The binder covers a patch where a helix of the target lies beside an exposed strand, and reaches across toward a second helix and the C-terminal loop. The target is a DUF4440 domain-containing protein from Alphaproteobacteria.

Target sequence: MLRTITFVSALMVATSAGAQHAHQHGNMPKETGQATFAAIAEIAALLYSDPATDWETVNLDALREHLLDMDRVTMGALVDVNEGPDATTFAVTGTGEVIGAIQRMTAAHSGMLATETGWVVSTQRTETGAVMRIATNDPADHARVKGLGFFGVMTIGAHHQMHHLAIARGVDPHH

Starting minibinder, 70 residues: SKVTDQELRDREQQLSNFAGMLVRARAEGASAEQIEKIQTAFREFMDMLRRDYPGDPNIERAIRYYAQYL

This is the structural model for those sequences.
């Protein structure tokens, strides 16, 4: 009885501790300004561990600006949705620094979104932000775009470690 | 005054982004499957441009230039 309880407790503790820490560690930095440092620290560790890293082209300031743009869009963008039979259009607007953040983020993520999903994605700058149009081929994908909304579709590939690592290595995602 | 000019710049930027994705993926030794996914998305985008801007010489020139990366 005691040995059986001990085994179950050890499995429960290890599973719970591992799952809880993995969720918090793997996909969700802590709130506050420390979240940006945690994201940069993760990428810096990968650069350090890669013997092929070209430190002369590393640009962690560019990564920081990208992470700030993600926050600006999340916190400050307004979205107007126009749904057609085979496409959804997001008219995304902001004020001040949010305008440029919308433009940079939608431009930077459109290719990755299209690649990951098979959707045809186009963006156009406006005076107050950007318009993103997503054409889908079947009703299930159309429903998925509608359910995700703009903020949801912008998460597809947005937290992909390879994208952040490329920015930090000095590749300009907008050019 | 520059809506048309800006629209062309936006489309060229998207073409350039796809080309850059292919250059990087090849440089990093991505699988043939990963390369093909990018190429498929790239071709579908070019097809949309031809439908949206039929016969436009600036769009066709941009497509021809960036199609070299396929």
């Amino acid at each position: 009885m005691l040995r059986t309880i001990t085994f179950v407790s050890a499995l429960m503790v290890a599973t719970s501790a591992g799952a809880q820490h993995a969720h918090q560690h793997g996909n969700m930095p802590k709130e506050t300004g420390q979240a940006t440092f945690a994201a940069i620290a993760e990428i810096a560790a990968l650069l350090y561990s890669d013997p092929a890293t070209d430190w002369e082209t590393v640009n962690l300031d560019a990564l920081r600006e990208h992470l700030l743009d993600m926050d600006r869009v999340t916190m400050g963008a307004l979205v107007d949705v126009n749904e057609g039979p085979d496409a959804t259009t997001f008219a995304v607007t902001g004020t001040g620094e949010v305008i440029g953040a919308i433009q940079r983020m939608t431009a930077a993520h459109s290719g990755m979104l299209a690649t990951e999903t098979g959707w045809v994605v186009s963006t156009q700058r406006t005076e107050t932000g950007a318009v993103m149009r997503i054409a889908t081929n079947d009703p299930a994908d159309h429903a998925r775009v509608k359910g995700l909304g703009f903020f949801g579709v912008m998460t597809i590939g947005a937290h992909h470690q390879m994208h952040h690592l490329a920015i930090a290595r000095g590749v300009d995602p907008h050019h | 005054s520059k809506v048309t000019d800006q629209e062309l710049r936006d489309r060229e930027q998207q073409l350039s982004n796809f080309a850059g994705m292919l250059v990087r993926a090849r440089a990093e030794g991505a699988s043939a499957e990963q390369i093909e996914k990018i190429q498929t998305a790239f071709r579908e985008f070019m097809d949309m441009l031809r439908r949206d801007y039929p016969g436009d010489p600036n769009i066709e020139r941009a497509i021809r230039y960036y199609a070299q990366y396929l």

The binder's first two helices make the contacts, mostly with the target strand from Val120 to Arg125 and the target helix from Ala107 to Glu116. All structures and binding outcomes here are computed, not measured.

## Design 1: Gln6 to Arg

Binder Gln6, in helix 1, grazes target Arg125. Where it becomes Arg, predicted affinity falls sharply, so Gln stays. No reliable bound arrangement emerges, though repulsion between the two arginines is a plausible cause.

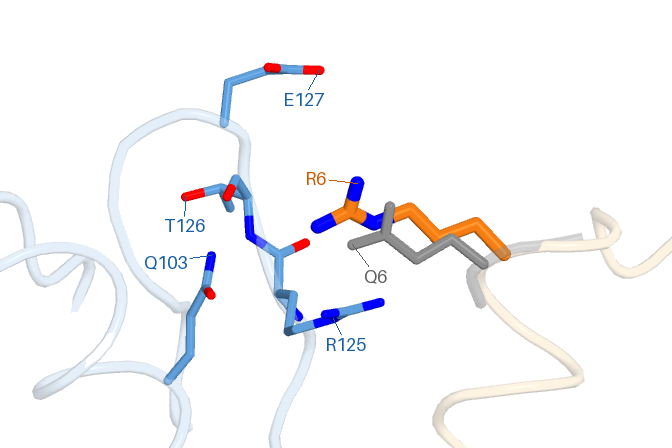
Gln6 to Arg, overlaid on the earlier pose, with the old side chain gray, the new one orange and target residues, including Arg125 and Glu127, blue. Throughout, dashed lines are the polar contacts of just the one model drawn; some don't hold up in repeat predictions, and the text doesn't count them.

## Design 2: Glu44 to Ser

Binder Glu44, in helix 2, brushes target Gly118 and Val120. Relative to the starting design, Ser makes the modelled interaction much stronger, and it is carried forward. Ser44 only skims Val120, so the gain probably comes from removing a charge beside a nonpolar spot.

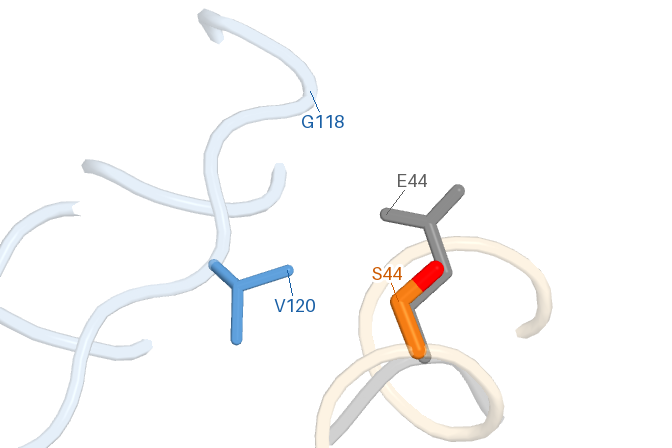
Glu44 to Ser beside target Gly118 and Val120.

## Design 3: Ala41 to Ile

Binder Ala41, in helix 2, rests against target Ala114. With Ile, expected affinity is badly compromised, and Ala stays. The variant cannot be placed with confidence; a branched side chain likely needs more room than the target helix leaves.

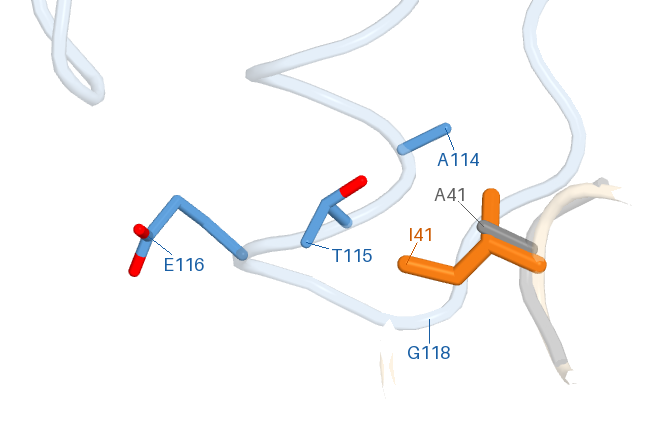
Ala41 to Ile, overlaid on the earlier pose near target Ala114 and Thr115.

## Design 4: Ala41 to Met

The same alanine, facing target Ala114, now becomes the long, flexible Met. Against the best design so far, this variant is predicted to bind far more weakly. Again there is no dependable pose, suggesting that bulk is a problem even without branching.

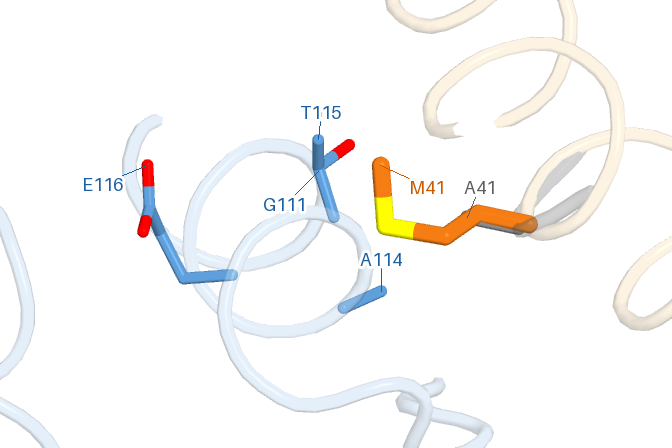
Ala41 to Met, overlaid on the earlier pose near target Gly111, Ala114 and Thr115.

## Design 5: Gln13 to Met

Binder Gln13, in helix 1, makes only faint contact with target His175 at this stage. The computed effect of Met is a reduction in binding, so Gln stays. Met13 brushes target Ala107 and Arg125, perhaps leaving a greasy side chain with nowhere to bury itself.

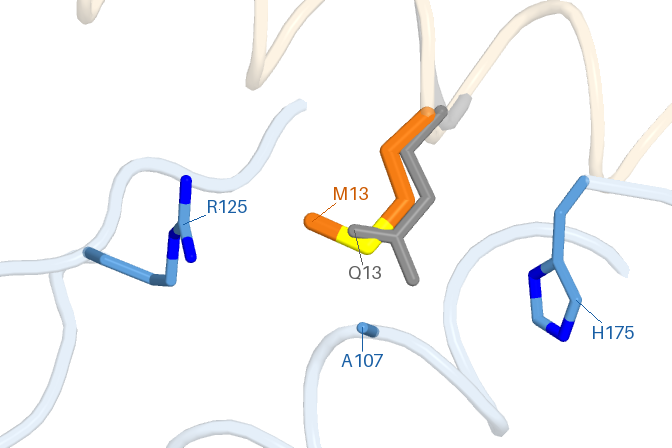
Gln13 to Met among target Ala107, Arg125 and His175.

## Design 6: Ser44 to Thr

Binder Ser44 lightly touches target Val120. Where Thr replaces it, modelled affinity drops steeply, and Ser is kept. Thr makes the same light contact, so the contacts don't explain the loss. Its branch next to the backbone may sit poorly in the helix.

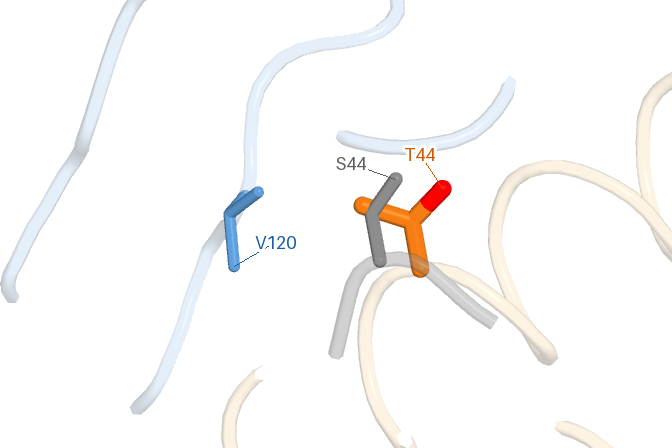
Ser44 to Thr next to target Val120.

## Design 7: Glu7 to Gln

Binder Glu7, in helix 1, lies against target Gln124. Relative to the best design so far, Gln makes the predicted interaction weaker and is dropped. Gln7 only just reaches Gln124, and that looser fit may account for the cost.

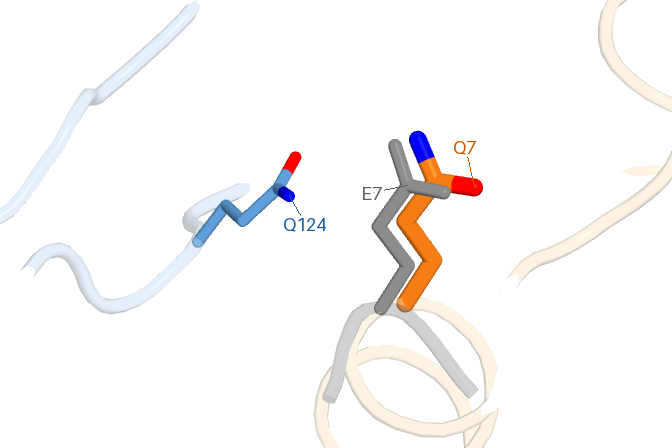
Glu7 to Gln next to target Gln124.

## Design 8: Arg9 to Glu

Binder Arg9, in helix 1, has no lasting contact, though it starts out near target Arg125. With Glu, expected affinity is improved, and the change is carried forward. Glu9 forms a salt bridge with Arg125, so the charge reversal likely turns repulsion into attraction.

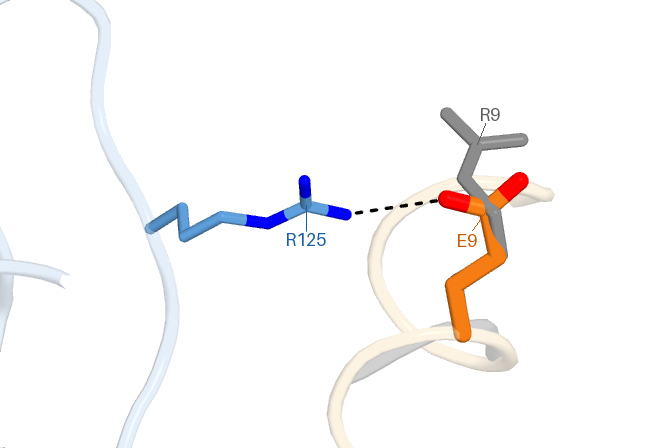
Arg9 to Glu beside target Arg125.

## Design 9: Arg11 to Tyr

Binder Arg11, in helix 1, hydrogen-bonds to the backbone of target Thr123. The Tyr variant is predicted to bind more tightly and becomes the best design so far. Tyr11 gives up that bond and leans on target Gln124. Its broad ring may cover the strand better, and shedding another positive charge near Arg125 may also help.

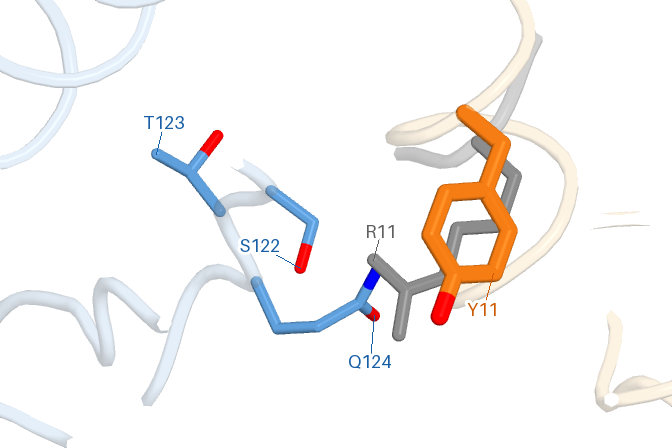
Arg11 to Tyr along target Ser122, Thr123 and Gln124.

## Design 10: Glu7 to Asn

Binder Glu7, still against target Gln124, becomes the shorter Asn. The computed effect on binding is neutral, so Glu stays. Asn7 holds the Gln124 contact, although binder Met21 loses its contact with target Met112. Fit may matter more than charge here, but Asn and Gln are tested in different backgrounds.

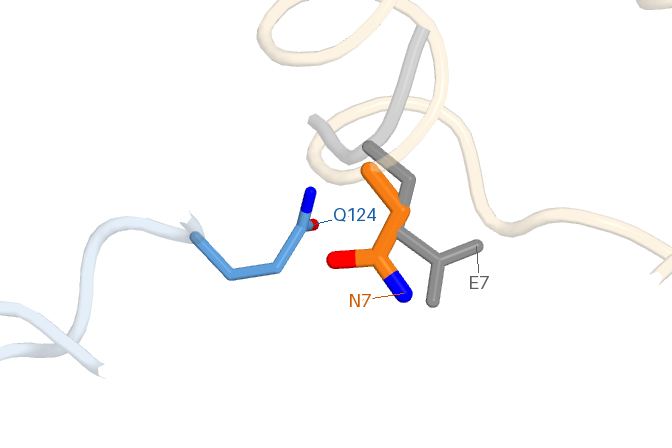
Glu7 to Asn beside target Gln124.

## Design 11: Met48 to Thr

Binder Met48, in helix 2, spans target Val120 and Ser122. Where it becomes Thr, predicted affinity declines, and Met is kept. Thr48 holds Val120 but loses Ser122, presumably because it is too short to cover both.

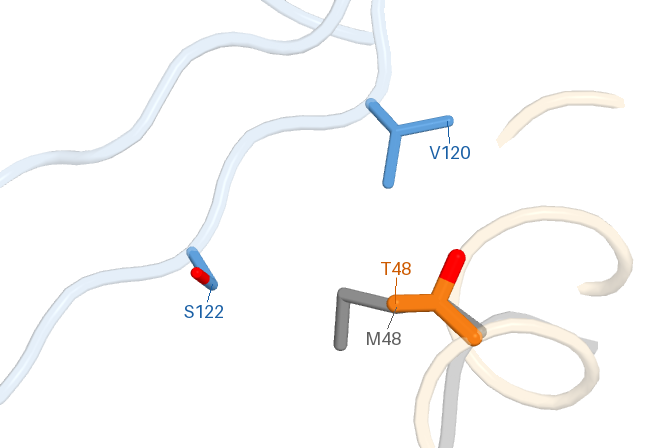
Met48 to Thr with target Val120 and Ser122.

## Design 12: Arg24 to Gln

Binder Arg24, in helix 1, rests on Val171 in the target's loop. Gln makes the modelled interaction neither stronger nor weaker, so Arg stays. Gln24 merely grazes Val171, and binder Met21 again parts from target Met112, suggesting that neither contact is decisive.

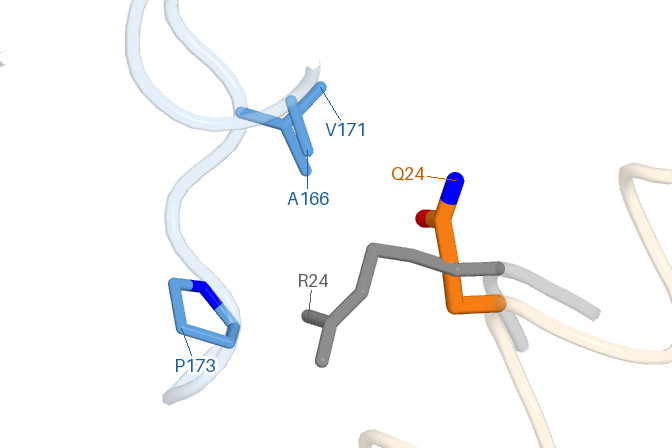
Arg24 to Gln near target Ala166, Val171 and Pro173.

## Design 13: Lys37 to Tyr

Binder Lys37, in helix 2, lies against target Thr115. With Tyr, expected affinity is severely compromised, and Lys stays. No trustworthy complex is obtained. A rigid ring may crowd the target helix where a slender lysine can bend aside.

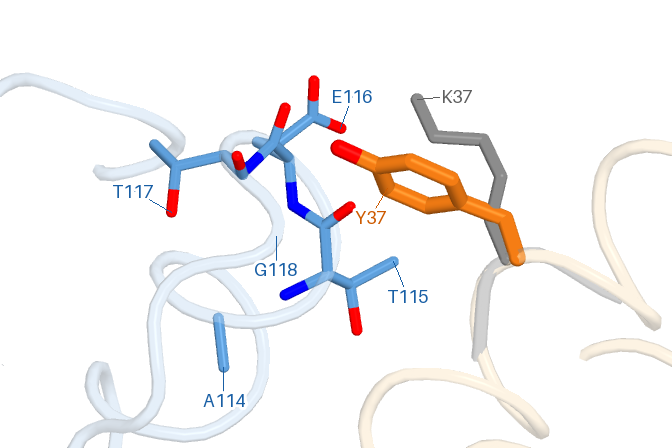
Lys37 to Tyr, overlaid on the earlier pose near target Thr115 and Glu116.

## Design 14: Asp10 to Pro

Binder Asp10, in helix 1, sits against target Gln124 and Arg125, forming a salt bridge with Arg125 and a hydrogen bond to its backbone. The Pro variant is predicted to bind much more weakly and is dropped. Pro10 only brushes target Thr123 and Gln124, and the binder shifts, with its Tyr11 gaining a hydrogen bond to Gln124. That apparently cannot offset losing the hold on Arg125, and proline probably distorts the helix too.

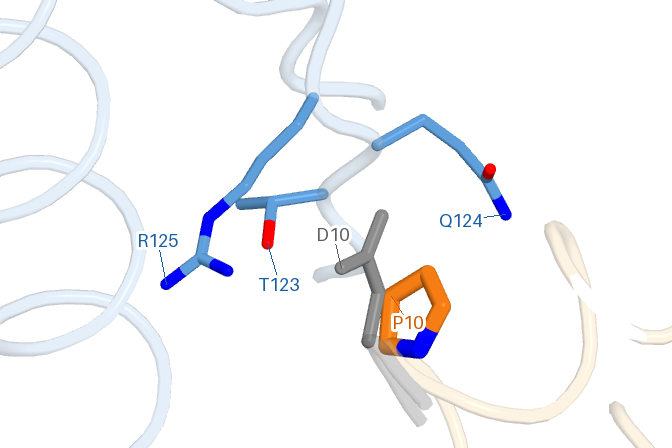
Asp10 to Pro along target Thr123, Gln124 and Arg125.

## Design 15: Ala41 to Ser

This change adds a hydroxyl to binder Ala41, which touches target Ala114. The computed effect on binding is neutral, so Ala remains. Ser41 keeps the contact and hydrogen-bonds to the Ala114 backbone, perhaps only repaying the cost of taking its hydroxyl out of water. Alongside Ile and Met, this points to size as the main constraint.

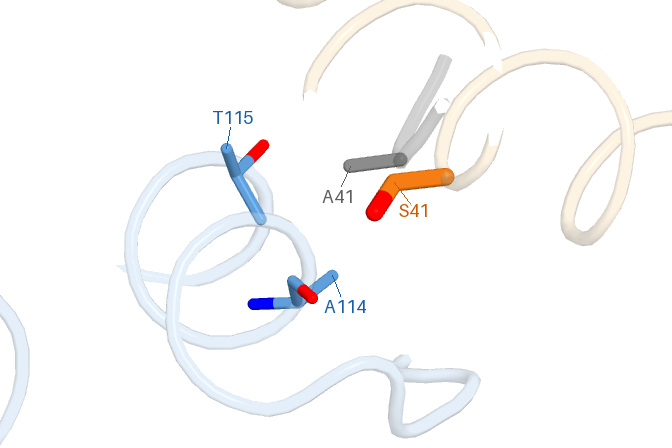
Ala41 to Ser beside target Ala114 and Thr115.

## Design 16: Gln14 to Lys

Binder Gln14, in helix 1, lies on target Ser122 and hydrogen-bonds to the Thr123 backbone. Where Lys replaces it, predicted affinity plunges, and Gln stays. The variant has no convincing pose. An amide can both donate and accept hydrogen bonds along a strand, whereas Lys only donates and would likely bury a charge.

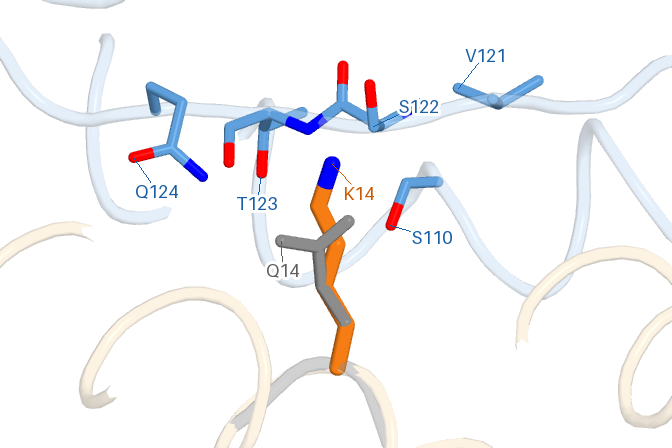
Gln14 to Lys, overlaid on the earlier pose near target Val121, Ser122 and Thr123.

## Design 17: Ser44 to Leu

Binder Ser44, just touching target Val120, becomes the larger Leu. Relative to the best design so far, the modelled interaction is about the same, so Ser stays. Leu44 skims target Gly118 and Val120 much as Glu did. Size alone therefore seems not to be the issue, leaving Glu's charge and Thr's branching near the backbone as likelier liabilities.

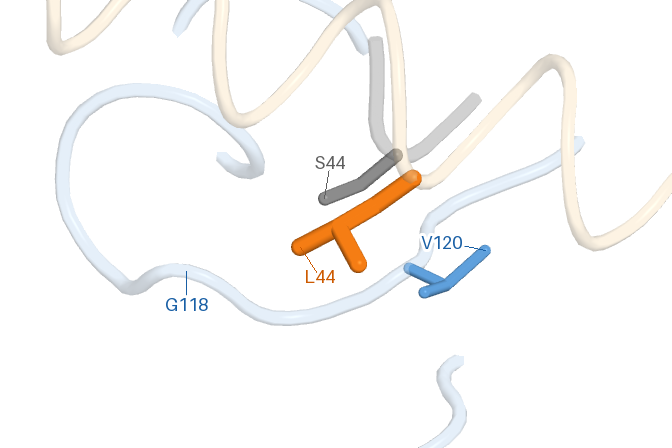
Ser44 to Leu beside target Gly118 and Val120.

## What this target wants

The best design overall is design 9, which combines Glu44 to Ser, Arg9 to Glu and Arg11 to Tyr. Its interface is modelled with confidence, and it is predicted to bind far better than the start.

Final sequence: SKVTDQELEDYEQQLSNFAGMLVRARAEGASAEQIEKIQTAFRSFMDMLRRDYPGDPNIERAIRYYAQYL

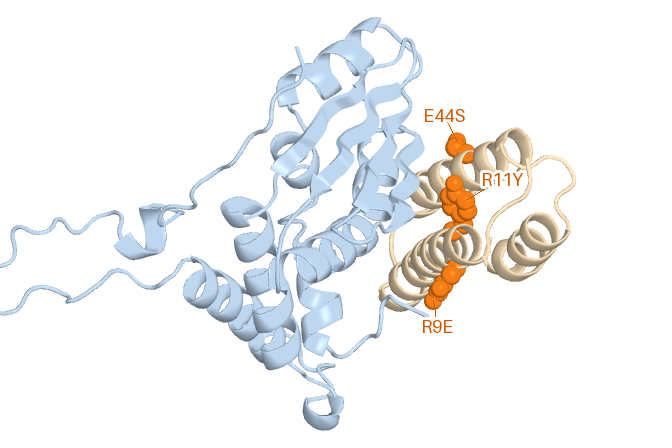
The final complex, with the target pale blue, the binder pale orange and the side chains that differ from the start as orange spheres.

The predictions favor a first helix that follows the target strand closely. Around target Arg125, that means acids at binder positions 9 and 10, plus Gln6, which hydrogen-bonds to its backbone in the final model. Tyr11 and either Glu or Asn at position 7 cover target Gln124, while the Gln14 amide bonds to the Thr123 backbone. Binder Asn17, Phe18 and Met21 meet the target helix and Phe45 meets Ser122, but no design tests them.

On helix 2, the predictions favor flexible Lys37 against target Thr115, a small Ala or Ser at 41 against Ala114, Ser or Leu at 44, and the long Met48 across Val120 and Ser122. They disfavor positive charge at binder positions 6, 9 and 14, Gln at 7, Pro at 10, Met at 13, Tyr at 37, bulk at 41, Glu or Thr at 44, and the shorter Thr at 48.